# Nanobody recognition of a Clostridium winged helix-turn-helix protein

The target is a winged helix-turn-helix domain-containing protein from Clostridium.

Target sequence: MTEYTTEQLQNIAKNLALVNSRAASILTVLEENKGIKHGQIFTEANLSKFVTDKIITAFLVCGFIEKDIDGQNLSYVLTQNGRNFLKLEIERGNR

Starting nanobody, numbered sequentially along the chain: QVQLVESGGGLVQPGGSLRLSCAASGSTSTIYRMGWYRQAPGEQRESVASMKFDRLAKYADSVKGRFTISRDNAKNTVALQMNSLKPEDTAVYYCHARLYTDTTSEDYWGQGTQVTVSS

Co-folded model of the target and the binder:
Amino acid sequence: MTEYTTEQLQNIAKNLALVNSRAASILTVLEENKGIKHGQIFTEANLSKFVTDKIITAFLVCGFIEKDIDGQNLSYVLTQNGRNFLKLEIERGNR
Amino acid sequence: QVQLVESGGGLVQPGGSLRLSCAASGSTSTIYRMGWYRQAPGEQRESVASMKFDRLAKYADSVKGRFTISRDNAKNTVALQMNSLKPEDTAVYYCHARLYTDTTSEDYWGQGTQVTVSS
């Protein structure tokens, strides 16, 4: 997948905020909890399951995460675009 | 590289209050979580409160309603307002920061500040 520009990432962030302003924090959950099962993510994110599932779907569509299937266990790993997005969101939040 | 400096610990009577503060310096733009852990003698270090860059706070069950974490992201400081203190809150309190790097997360700790709740 080709890397997004900063402008493209900012536009995606604007659209993700319409779903939930804490969307980027789900990426921190995935980074802090390598191999976390899909059904456990919402608990760690302190978000509803429905909101979390919408955000995960959006991340798959825009290519910020990829499925990581180990037997019957579904988890996710960040792509380079996902890491780039998370870094920009962390920097913005720290301003 | 991040340095954390705590302040505000001390001796207080049961029912009293203390405010802990922690200032972060160095490469702080990638801090995605700051917070407080505590460790009493003979016990494991436990999370007390934390706050992520998006302002999501989490609290240990034992402190909910009594402790409040706040964070000034622009100044890279985190504070813990501790009200209704109990002898069970006696511990060394450590400031913690977790940074997001390109390859991994990095954890940084302060030196700790003693909180003693005693008559």

Every structure and binding outcome described here comes from computational prediction, and none has been measured.

## CDR1 and the target helices

The first design makes the CDR1 mutation R33S, replacing an arginine that forms a salt bridge with target E32. The predicted effect on binding is neutral, and the starting nanobody remains the parent sequence. Serine makes no lasting contact, and binder R98 also loses its bridge to E32. Binder K52 pairs with that glutamate instead, which may compensate.

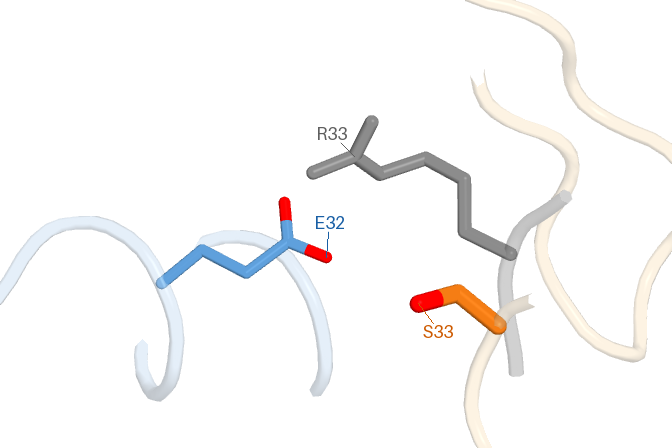
R33S beside target E32, with the old side chain in gray, the new one in orange and the target in blue. The close-ups each come from a single predicted structure, whose polar contacts are dashed; the discussion ignores those that don't recur across predictions.

I31L alters a CDR1 residue that has a backbone hydrogen bond to target N94. Versus the parent sequence, it is predicted to bind worse and is dropped. The backbone bond survives and binder T30 gains contact with target K87, but binder R98 loses its bridge to target E32. Isoleucine branches closer to the backbone than leucine and may support the loop's shape better.

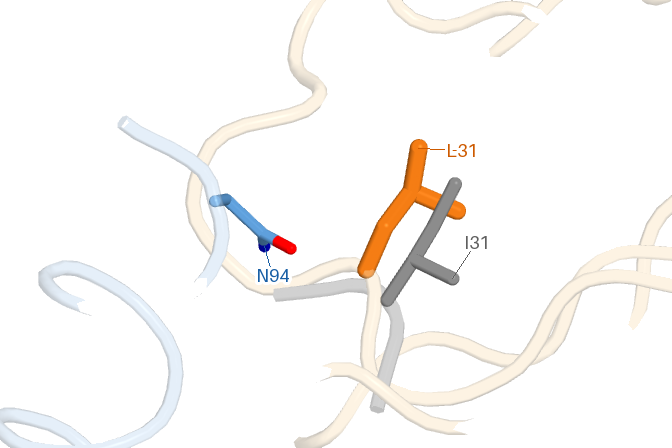
I31L beside target N94.

T30M replaces a CDR1 threonine that only grazes target I90, E91 and N94. Predicted affinity goes up, and this design becomes the parent sequence. Methionine lies against target K87, I90 and E91. Its longer, flexible side chain probably covers nonpolar surface that threonine cannot reach, including the carbon stems of the lysine and glutamate.

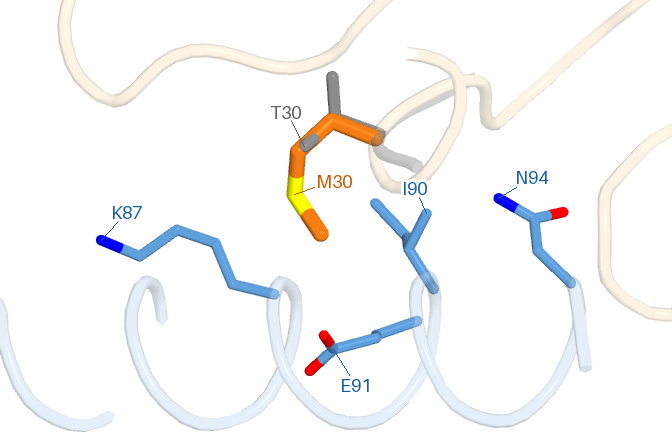
T30M with target K87, I90, E91 and N94.

Y32L removes a CDR1 tyrosine that rests on target T28, E32 and I90 and hydrogen bonds to E32. The computed effect on binding is positive, so L32 joins M30 in the parent sequence. Leucine keeps the packing on target T28 and E32, and binder N73 gains a hydrogen bond to the backbone of target R95. The tyrosine hydroxyl appears dispensable, and a smaller side chain may let the surrounding surfaces fit better.

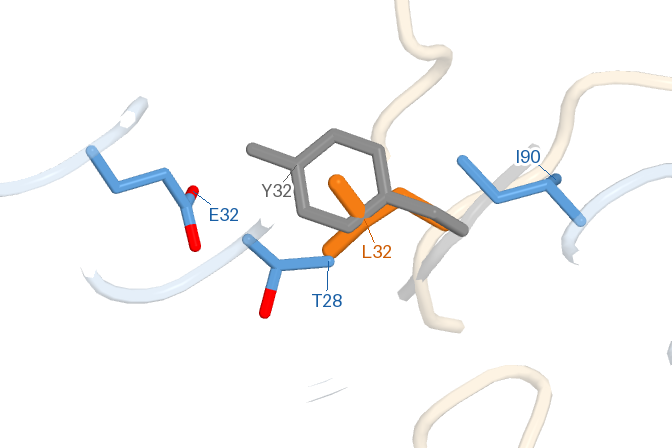
Y32L with target T28, E32 and I90.

## CDR3 at target E32

R98T replaces a CDR3 arginine that forms a salt bridge with target E32. The variant is expected to bind about as well as the parent sequence, which stays unchanged. Threonine has no persistent contact with the target. Binder R33 still pairs with E32, which may make the bridge from R98 redundant.

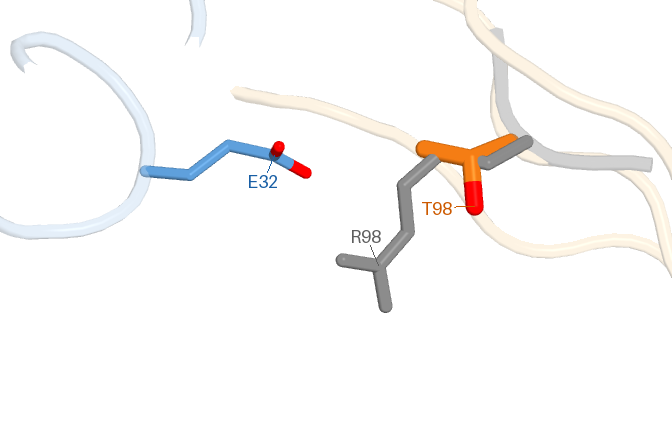
R98T beside target E32.

## CDR1 and CDR2 along the target's C-terminal helix

In CDR2, F53W enlarges a ring that sits against target A24, T28, E89 and I90. Predicted affinity goes down, and phenylalanine stays. Tryptophan touches the same residues, and binder N73 adds a hydrogen bond to the backbone of target N94. These contacts do not explain the loss, though the larger ring may fit less comfortably between the target helices.

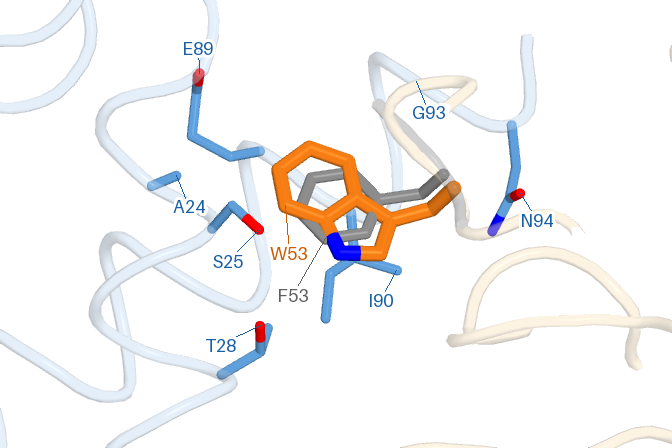
F53W with target A24, S25, T28, E89, I90, G93 and N94.

I31Q puts a polar amide at the CDR1 position whose backbone bonds to target N94. The predicted effect on binding is strongly negative, and the mutation is rejected. The variant cannot be placed reliably on the target, so its contacts are unknown. Taken with I31L, this suggests that both the shape and the nonpolar character of isoleucine help organize the loop.

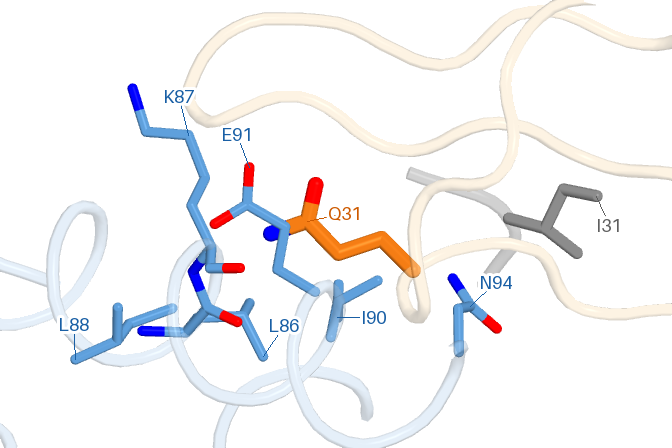
I31Q laid onto the parent sequence's pose, with target L86, K87, L88, I90, E91 and N94.

F53Y adds a hydroxyl to the ring lying on target A24, T28, E89 and I90. Versus the parent sequence, it binds about equally well in the model and is not adopted. Tyrosine retains the packing apart from A24 and hydrogen bonds to the backbone of target S25. Elsewhere, binder K58 gains a bond to the target backbone at E44, while binder N73 loses its bond at target R95. The shared ring probably preserves the fit, with the polar changes bringing little net benefit.

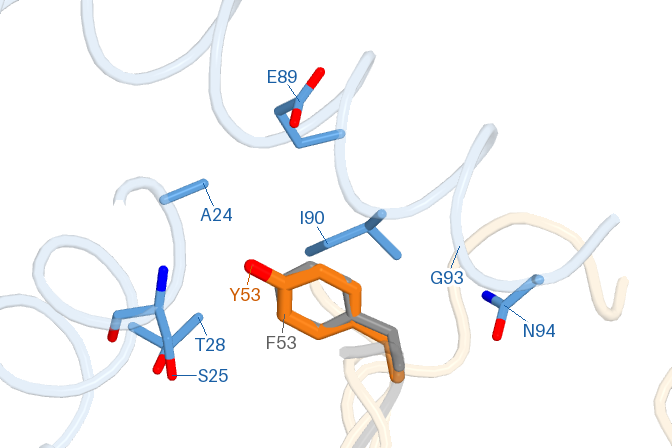
F53Y with target A24, S25, T28, E89, I90, G93 and N94.

S29A takes the hydroxyl from a CDR1 serine that has a backbone hydrogen bond to target N94. Predicted affinity stays about the same, and the parent sequence keeps serine. Alanine makes the same bond, and binder L32 picks up contact with target I90. Because the bond uses the main chain, the hydroxyl probably contributes little.

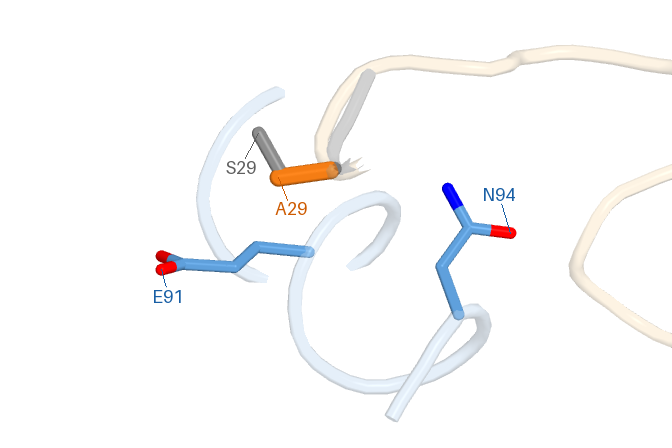
S29A with target E91 and N94.

F53L substitutes a branched aliphatic side chain for the ring that contacts target A24, T28, E89 and I90. The modelled effect on binding is strongly negative, and the design is discarded. Leucine touches only target I90 and G93, and binder K52 loses its hydrogen bonds to target S25 and T28. Leucine seems too short to span both helices, so hydrophobicity alone is unlikely to satisfy this site.

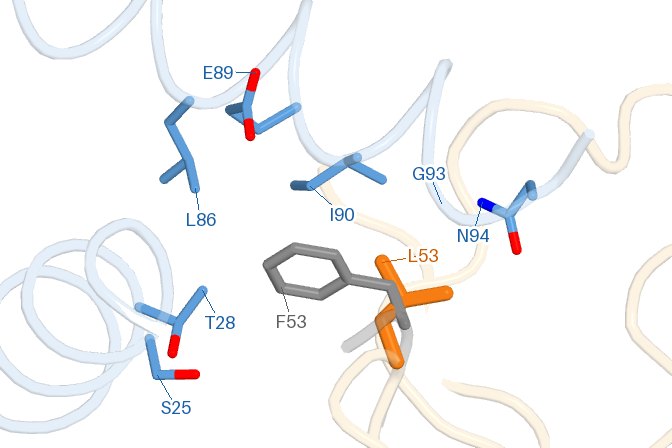
F53L with target S25, T28, L86, E89, I90, G93 and N94.

F53K places a flexible, positively charged side chain where the same ring meets target A24, T28, E89 and I90. It is predicted to bind far worse than the parent sequence and is set aside. No dependable arrangement of the complex emerges. Despite the nearby target E89, lysine probably pays heavily for losing the flat ring and partly burying a charge.

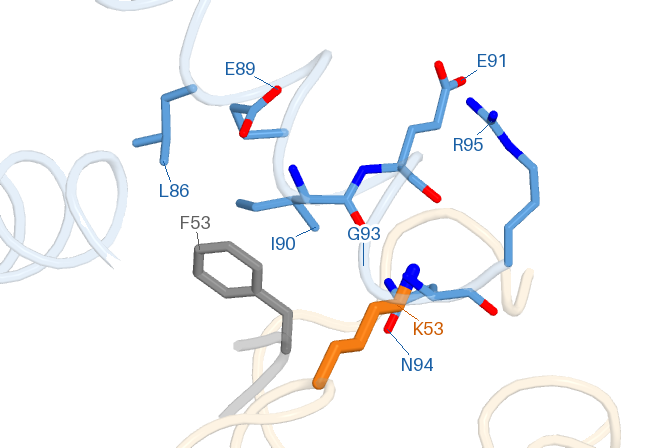
F53K laid onto the parent sequence's pose, with target L86, E89, I90, E91, G93, N94 and R95.

## The target surface from R22 to E32

D54S changes a CDR2 aspartate that lies against target R22, forms a salt bridge with it and hydrogen bonds to target S25. Predicted affinity falls sharply, so aspartate is retained. Serine holds no stable contact, binder K52 loses its bond to target S25, and binder L56 parts from target N46. The carboxylate appears to anchor this stretch of CDR2 in a way that a small neutral group cannot.

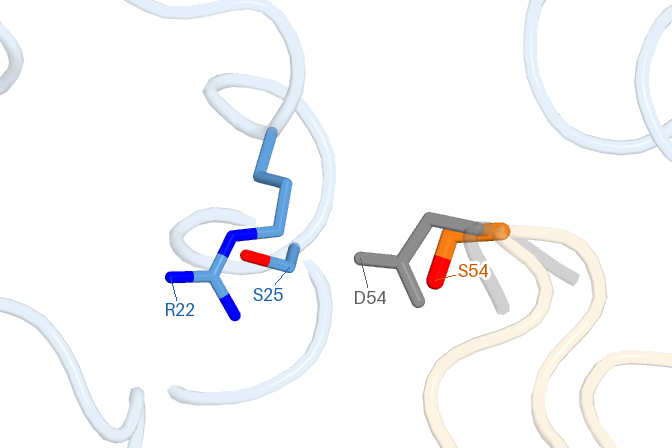
D54S with target R22 and S25.

F53M offers a flexible thioether in place of the ring on target A24, T28, E89 and I90. The predicted effect on binding is negative, and the parent sequence stands. Methionine reaches target T28, I90 and G93 but misses A24 and E89. Binder D54 loses its packing on target R22, although binder K58 gains a salt bridge with target E44. Reaching both helices may explain why methionine costs less than leucine, while still lacking the ring's broad face.

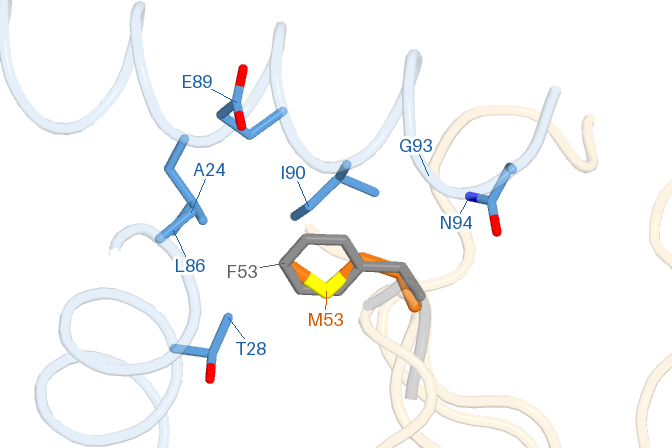
F53M with target A24, T28, L86, E89, I90, G93 and N94.

Back in CDR1, R33Y exchanges the arginine paired with target E32 for an aromatic residue. Versus the parent sequence, it is expected to bind about equally well, and it is not carried forward. Tyrosine only brushes E32, while binder L32 gains contact with target I90. As with R33S, the bridge seems expendable, perhaps because another binder residue, here R98, pairs with the glutamate.

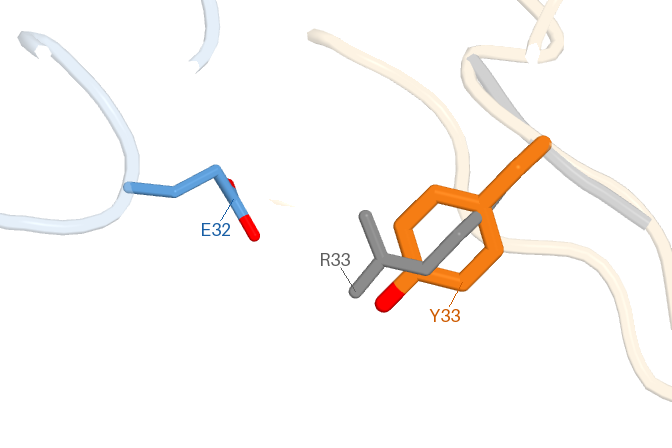
R33Y beside target E32.

K52R alters a CDR2 lysine that hydrogen bonds to target S25 and T28, close to the positive charge of target R22. Computed affinity goes down, and lysine is kept. Arginine stays near R22 and presses against target S25 and T28, but hydrogen bonds only to S25. Binder D54 and L56 both lose their packing on R22. The bulkier guanidinium group may disturb these neighbors enough to outweigh gains elsewhere, including a bridge from binder K58 to target E44.

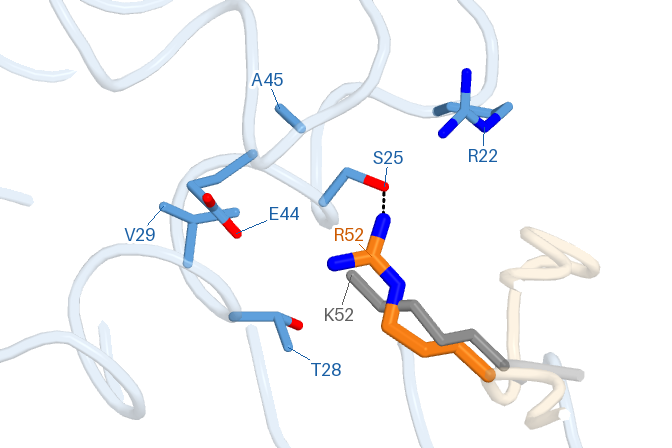
K52R with target R22, S25, T28, V29, E44 and A45.

D54E adds a methylene group to the aspartate that pairs with target R22 and hydrogen bonds to target S25. The predicted effect on binding is strongly negative, and the mutation is not kept. Glutamate rests on target S25 and bonds to its backbone, but the salt bridge to R22 is gone, as is the bond from binder K52 to S25. Together with D54S, this implies that the site needs a negative charge held at aspartate's reach.

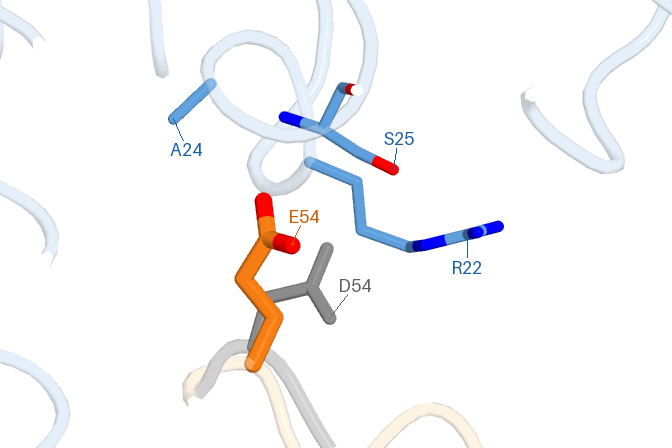
D54E with target R22, A24 and S25.

## The interface as a whole

The best design carries T30M and Y32L. It is predicted to bind far better than the starting nanobody, and its interface is modelled with confidence.

Final sequence: QVQLVESGGGLVQPGGSLRLSCAASGSTSMILRMGWYRQAPGEQRESVASMKFDRLAKYADSVKGRFTISRDNAKNTVALQMNSLKPEDTAVYYCHARLYTDTTSEDYWGQGTQVTVSS

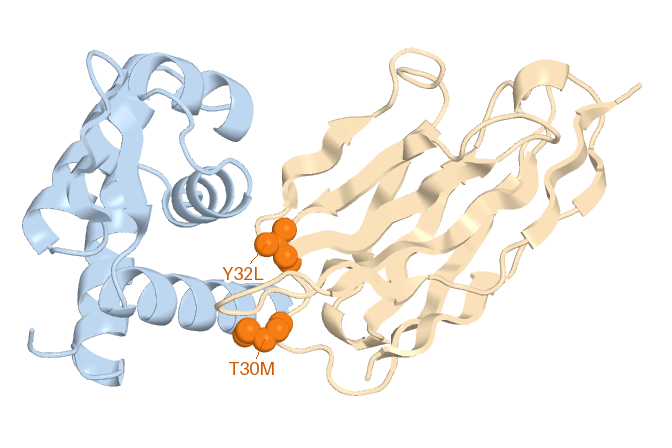
The final complex, with the target in pale blue, the binder in pale orange and the side chains introduced by T30M and Y32L as orange spheres.

In CDR1, the predictions favor nonpolar side chains sized to the surface: a long methionine at position 30 across target K87, I90 and E91, and a compact leucine at 32 against target T28 and E32. Binder positions 29 and 31 hold target N94 through the backbone. Position 29 accepts alanine, whereas 31 prefers isoleucine to leucine and especially to glutamine.

In CDR2, the predictions favor phenylalanine or tyrosine at position 53 to span the target helices, aspartate at 54 to pair with target R22, and lysine at 52 to bond with target S25 and T28. The salt bridges from binder R33 and R98 to target E32 can each be given up at little predicted cost, though replacing both is untested. Also untested are binder Y100 and D102 near target K87, and framework R71 and N73 near target N94.

The changes to avoid, according to these predictions, are a larger ring, an aliphatic chain or a positive charge at binder position 53, and a neutral or longer side chain at 54. Even conservative exchanges such as I31L, K52R and D54E lower predicted affinity, so this target appears to select for side-chain length and shape as well as for charge and hydrophobicity.